# A nanobody against a PTS sugar transporter subunit IIA

The starting design is a nanobody that sits on PTS sugar transporter subunit IIA from a Myxococcota bacterium mainly through CDR3, with CDR2 alongside. All structures and binding effects here come from modeling and have not been tested experimentally.

Target sequence: MNLRKVLKKSNICVNLSGKDKPAVLGELLDVIMAGGAVKDRDAAYRALIEREEKMSTGMELGIAIPHARTDAVSDLQVAIGVHPTGIDFNSLDGAPCRIFIMTLAPTGRAGPHIQFIAAMSGIFSDPQKRESILNAKSAGEALSVLL

Starting nanobody, numbered sequentially: QVQLVESGGGLVQAGGSLRLSCAVSGRTSGIYTMGWFRQAPGKEREFVAGINVRIGYTYVADSAKGRFTISRDNAKNSVYLQMDSLKPEDTALYYCAASNVLLFSELDEAEFYTYWGQGTQVTVSS

Structure prediction before any mutation:
Amino acid sequence: MNLRKVLKKSNICVNLSGKDKPAVLGELLDVIMAGGAVKDRDAAYRALIEREEKMSTGMELGIAIPHARTDAVSDLQVAIGVHPTGIDFNSLDGAPCRIFIMTLAPTGRAGPHIQFIAAMSGIFSDPQKRESILNAKSAGEALSVLL
Amino acid sequence: QVQLVESGGGLVQAGGSLRLSCAVSGRTSGIYTMGWFRQAPGKEREFVAGINVRIGYTYVADSAKGRFTISRDNAKNSVYLQMDSLKPEDTALYYCAASNVLLFSELDEAEFYTYWGQGTQVTVSS
């Protein structure tokens, strides 16, 4: 996957402020909405909530990967978020999540979704990359960590 | 490169037990999830059980719940599938698989697994 084609500063928010899972999901979706490629915000948000309720996407290492398949998008849409203090995301290890990787993908195409999450997983397997993203002061600085 | 080698398969009578092993070698630092899949002749590959290798969280498919247990031995870089109360319907080629994707909620989807073993045959006679 060519990350330079998918990730721009406009896909990144380094100062998430939501106090709970629904608020953070809304903030990340609004990052995606700014790109203009989401047909129906309410449908996209509902899909994210329903997917999250099936099984939490709070993983380990302070990372959550909220995602959904929805016809509200025609191609892969992504957002990367950093929450300065972290929130409870019902993660596998019980720790708060501070790094958020959101994807929206159309219902008929799984490949780009999987490739993007695999690329992010590879980057964040490095503890120095995790620390750098957590200390990023701007979307541009965060983008430099990822590219 | 990650290599996965299964062992422990064989012929067993219904009601019996087997323990499958998966030895993991190579660059294992980027592996988040290990899983067992199986495929009977003429059928699609199906998920059996999965484990988050770092924290040990497990999930077992409904068809195997209560009978199969997945576990890991970090010192040996190995993952195990303990299969109890075996039925003829459990007859299949069993595959070990590993994922470099940090997304445990999709552990039952074969597309999320990057590395696959060659499989070990389990045959359960009636």
């Amino acid at each position: 996957m060519n990350l330079r084609k998918v990730l721009k500063k406009s896909n990144i928010c380094v100062n998430l402020s939501g106090k709970d899972k629904p608020a953070v999901l809304g903030e990340l979706l609004d990052v995606i909405m700014a790109g203009g490629a989401v047909k129906d915000r309410d449908a996209a948000y509902r899909a994210l909530i329903e997917r999250e309720e099936k099984m939490s996407t709070g993983m380990e290492l302070g990372i959550a990967i909220p995602h959904a398949r929805t016809d509200a998008v025609s191609d892969l849409q992504v957002a990367i978020g950093v929450h300065p203090t972290g929130i409870d995301f019902n993660s596998l290890d019980g720790a708060p999540c501070r790094i958020f990787i959101m994807t929206l993908a159309p219902t008929g195409r799984a490949g780009p979704h999987i490739q993007f999450i695999a690329a992010m997983s590879g980057i964040f397997s490095d503890p120095q990359k995790r620390e750098s993203i957590l200390n990023a002061k701007s979307a541009g600085e965060a983008l430099s960590v990822l590219l | 490169q990650v290599q996965l080698v299964e062992s422990g398969g064989g012929l067993v009578q219904a009601g019996g037990s087997l323990r499958l092993s998966c030895a993991v070698s190579g660059r294992t630092s980027g592996i988040y999830t290990m899983g067992w899949f199986r495929q009977a002749p003429g059928k699609e590959r199906e998920f059996v059980a999965g484990i988050n290798v770092r924290i040990g969280y497990t999930y077992v498919a409904d068809s195997a719940k209560g009978r199969f247990t997945i576990s890991r031995d970090n010192a040996k870089n190995s993952v195990y599938l303990q299969m109890d109360s075996l039925k003829p319907e459990d007859t299949a080629l069993y595959y070990c698989a590993a994922s470099n994707v940090l997304l445990f909620s999709e552990l039952d989807e074969a597309e999320f697994y990057t590395y696959w073993g060659q499989g070990t045959q389990v045959t359960v006679s009636s």

In CDR3, L102 and L103 lie against a hydrophobic patch formed by target M59, I63 and I65, and F104 covers target M55 and L92. Binder S105 and E106 make polar contacts with target R51, while V101, E111 and F112 rest on the target helix carrying I114 and I117. In CDR2, N52 and R54 hold target E60. From CDR1, Y32 hydrogen-bonds to the backbone of target S121.

## The loops around target E60 and S121

The first variant combines I55->L and L102->S, and predicted affinity falls sharply. Serine gives up the leucine's packing on target M59, E60, I63 and I65, the pose shifts, and binder N52 and R54 release target E60. Stripping a hydrophobic contact is the likelier cause, though the CDR2 mutation may contribute.

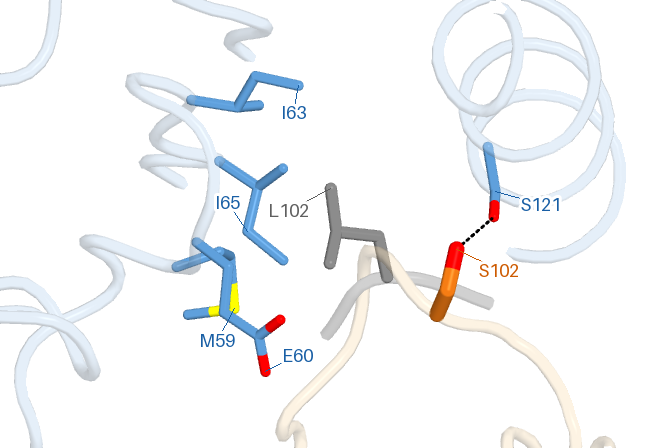
L102->S near target M59, E60, I63, I65 and S121, with the old side chain gray, the new one orange and target residues blue. Dashes in these pictures mark polar contacts in a single prediction; some don't hold up in repeat predictions, and the text doesn't count them.

With Y32->H, N100->R, L103->F and F112->M together, predicted affinity is lower. Histidine loses the hydrogen bond to target S121. The phenylalanine trades target H67 and I117 for a broader patch including M120 and F124, but the pose moves, so the ring may be displacing the loop.

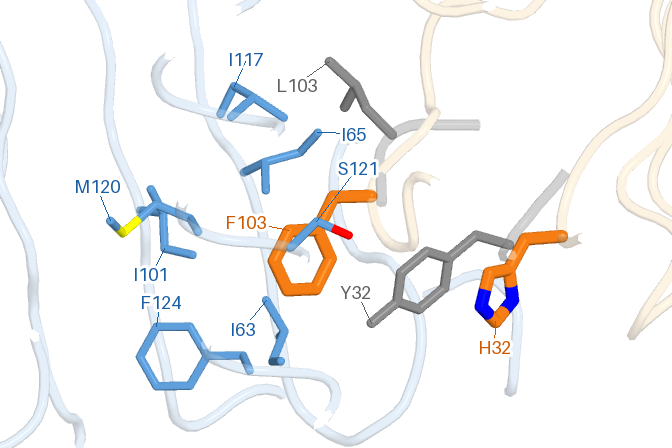
L103->F and Y32->H, with target I63, I65, M120, S121 and F124.

Pairing N52->W with N100->L leaves predicted affinity about the same. Tryptophan exchanges a hydrogen bond to target E60 for packing on M55 and L92, perhaps an even trade, and L100 finds no steady partner.

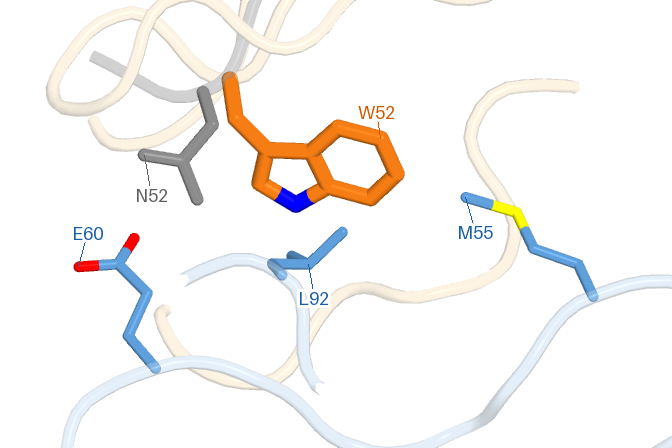
N52->W beside target M55, E60 and L92.

Y32->K alone has a strongly negative predicted effect. The tyrosine reached the backbone of target S121, but with lysine the complex cannot be placed reliably, so there are no trustworthy contacts to explain the drop.

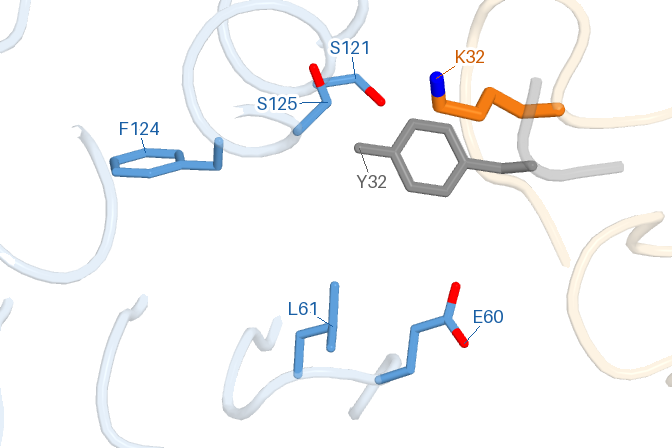
Y32->K, with target E60, L61, S121, F124 and S125.

## The surface around target M55 and M59

Predicted affinity falls with S105->N and F112->V. Asparagine keeps the hydrogen bond to target R51 and adds one to the backbone of S56, whereas valine loses touch with target I114. The shorter side chain at 112 is a plausible culprit, although the mutations are not separated.

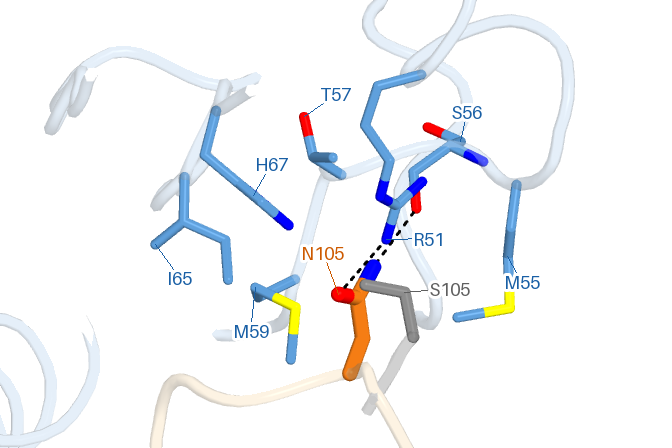
S105->N among target R51, M55, S56 and M59.

F104->L also lowers predicted affinity. Leucine only grazes target M59, abandoning M55 and L92, and CDR2's hold on target E60 loosens. The ring's breadth seems to matter here, beyond simple hydrophobicity.

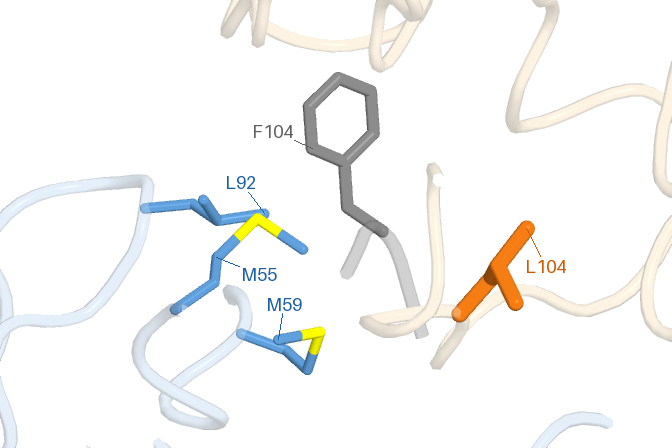
F104->L, with target M55, M59 and L92.

The combination of Y32->L, N52->L, I55->A and L102->F leaves predicted affinity essentially level. Binder L32 packs on target S121, and F102 keeps M59, E60 and its backbone hydrogen bond to S121. CDR2 loses much of its contact, including the R54 salt bridge, so those interactions may be dispensable or offset by new packing on target M55 and M59.

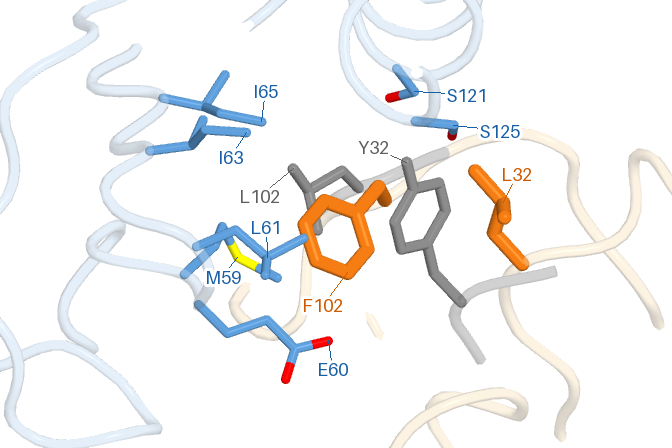
L102->F and Y32->L near target M59, E60, I63, I65 and S121.

## The target helix from H113 to S121

With F112->W, predicted affinity rises. Phenylalanine touched only target I114, while the larger indole spreads across H113, I114 and I117, probably burying more of the helix face. This variant becomes the best design so far.

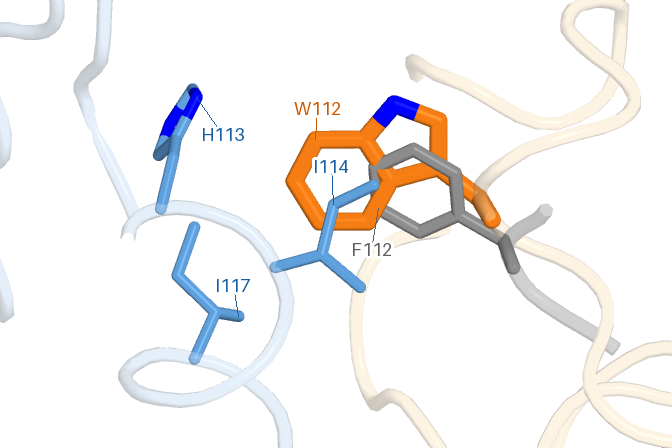
F112->W against target H113, I114 and I117.

Adding N52->S, V101->L, L102->I and D108->S raises predicted affinity again, and all four are carried forward. Binder L101 stays on target I117 and A118, while I102 leaves E60, I63 and I65 for S121 and F124, keeping M59. S52 gives up the hydrogen bond to target E60, Y32 loses its own to S121, and S108 makes no steady contact. Hydrophobic repacking may explain the gain, but no single mutation can take the credit.

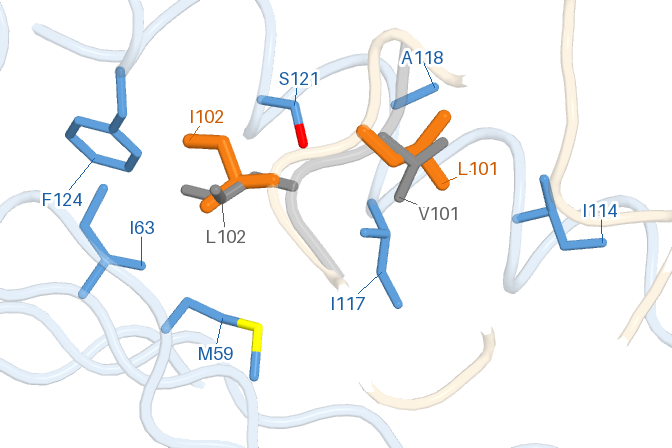
L102->I and V101->L, with target M59, I117, A118, S121 and F124.

On this background, the predicted effect of I102->M is negative. Methionine keeps target S121 and F124 and swaps M59 for I63, a change too modest to explain much. The branched, less flexible isoleucine may steady the loop better.

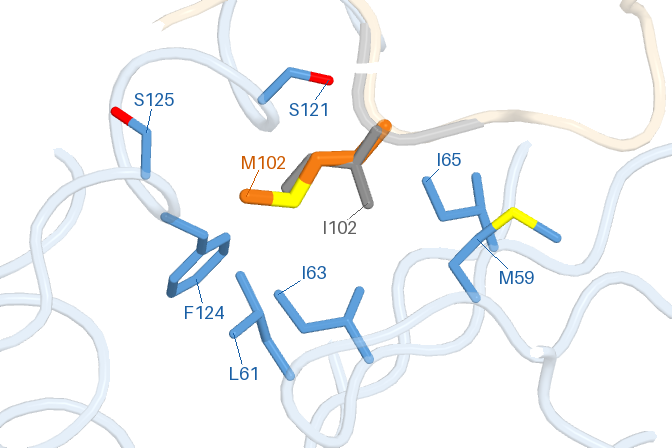
I102->M among target M59, I63, S121 and F124.

## The region around target R51, I65 and H67

Predicted affinity is much lower with I102->L and S105->R. Leucine returns to target I63 and I65, but arginine loses serine's hydrogen bonds to target R51 and reaches toward S56, N90 and L92. Since leucine served at 102 in the starting design, a bulky positive residue beside target R51 is the stronger suspect.

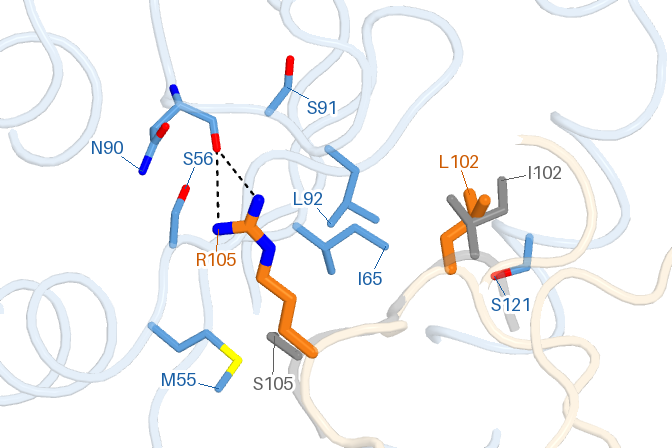
S105->R and I102->L, with target M55, S56, I65, N90, L92 and S121.

For I55->V with E106->W, predicted affinity is higher, and the pair joins the best design so far. Valine keeps the isoleucine's contacts with target E60 and L92. Tryptophan sacrifices the salt bridge to target R51 but still hydrogen-bonds to H67, and adds packing on I65, H113 and I117. That burial likely outweighs the lost charge pair, though it is not tested alone.

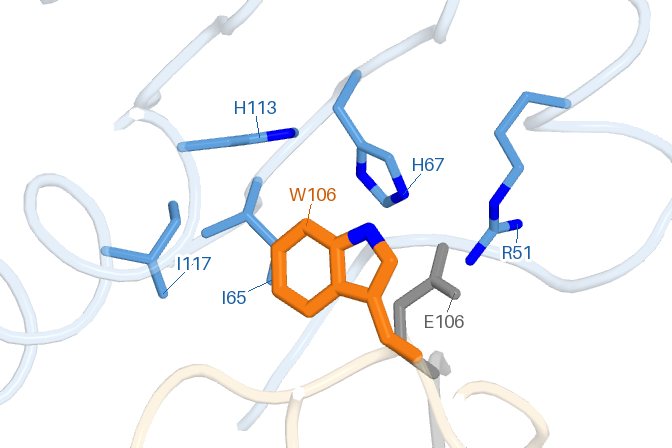
E106->W, with target R51, I65, H67, H113 and I117.

A variant carrying S52->R, I102->L, L103->A and W106->E shows a steep fall in predicted affinity. Binder R52 takes over the salt bridge to target E60 from R54, and E106 regains R51. However, alanine keeps only its backbone hydrogen bond to target S121, vacating M59, I63, I65 and M120, and the indole's packing is gone too. Charge pairs apparently cannot replace this hydrophobic core.

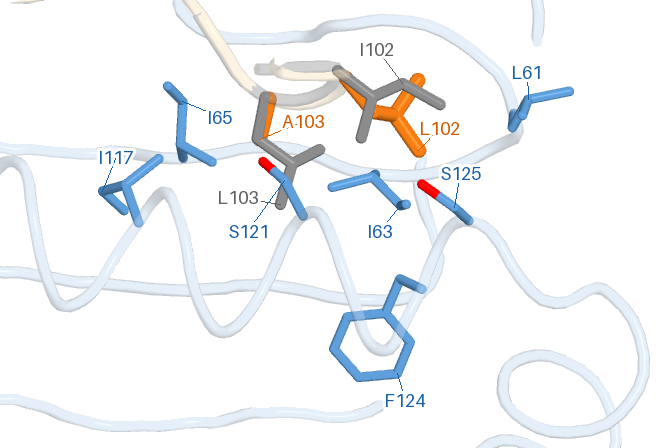
L103->A and I102->L near target L61, I63, I65 and S121.

Y57->K, N100->E, L101->P and W106->E together have a large negative predicted effect. Lysine loses target M55, and proline loses S121 and may constrain the loop. Glutamate at 106 again recovers target R51 at the cost of I65, H113 and I117. This fits a preference for tryptophan there, although the other mutations could share the blame.

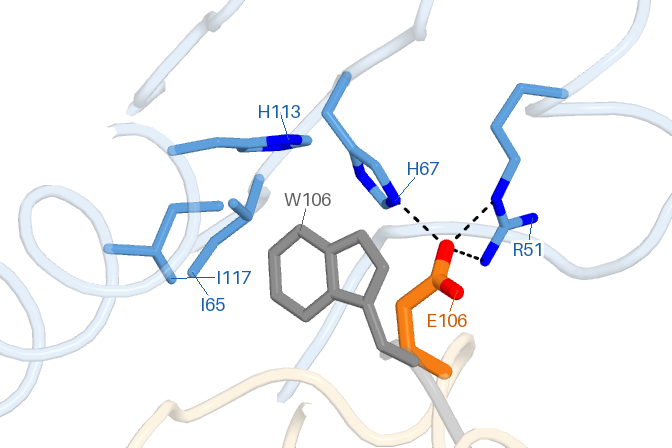
W106->E beside target R51, I65, H67, H113 and I117.

With V55->L, L103->Y, E111->Y and W112->Y, predicted affinity falls far below that of the best design so far. The pose shifts, Y103 leaves the hydrophobic patch for target S125, and Y112 moves off the helix to H67. Binder Y111 gains hydrogen bonds to target A110 and H113, but these apparently cannot make up for the displaced core.

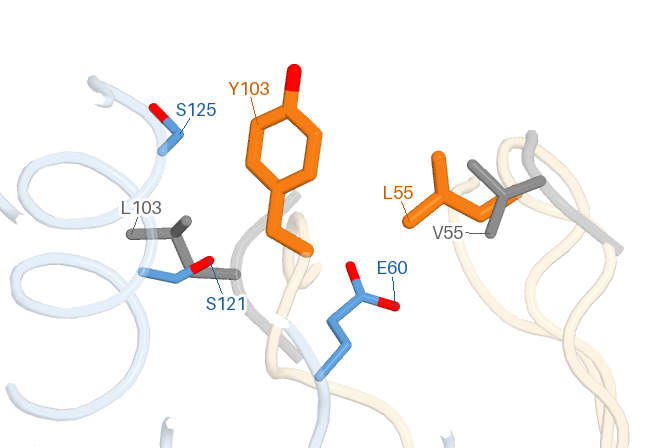
L103->Y and V55->L, with target E60, S121 and S125 and the old binder superimposed on the new pose.

## The final interface

The best design overall carries N52->S, I55->V, V101->L, L102->I, E106->W, D108->S and F112->W. Its predicted affinity is much higher than that of the start, and its interface is modeled with confidence.

Final nanobody: QVQLVESGGGLVQAGGSLRLSCAVSGRTSGIYTMGWFRQAPGKEREFVAGISVRVGYTYVADSAKGRFTISRDNAKNSVYLQMDSLKPEDTALYYCAASNLILFSWLSEAEWYTYWGQGTQVTVSS

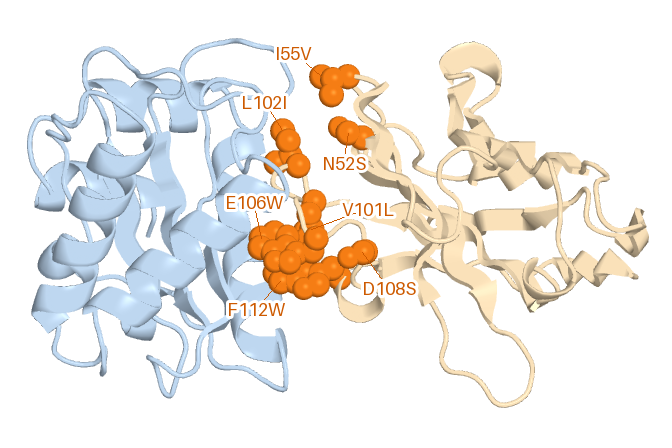
The final complex, with the target pale blue, the binder pale orange and side chains that differ from the start as orange spheres.

The predictions favor a CDR3 that covers the target's hydrophobic surface from M59, I63 and I65 across to the H113–S121 helix. Leucine at binder 103 sits at its center, with a backbone hydrogen bond to target S121. Tryptophans at 106 and 112 share target H113 and I117, with W106 also hydrogen-bonding to H67. Leucine at 101 and isoleucine at 102 rest on the helix near S121. Around the edge, a small polar residue at binder 105 suits target R51, while binder R54 and E109 pair with target E60 and R69. Position 52 is comparatively tolerant.

The models disfavor lysine at binder 32, methionine at 102 and leucine at 104, each tested alone. Less certainly, because they come in combinations, they argue against serine at 102, alanine or an aromatic ring at 103, arginine at 105, smaller residues at 112, and giving up the tryptophan at 106 for a salt bridge.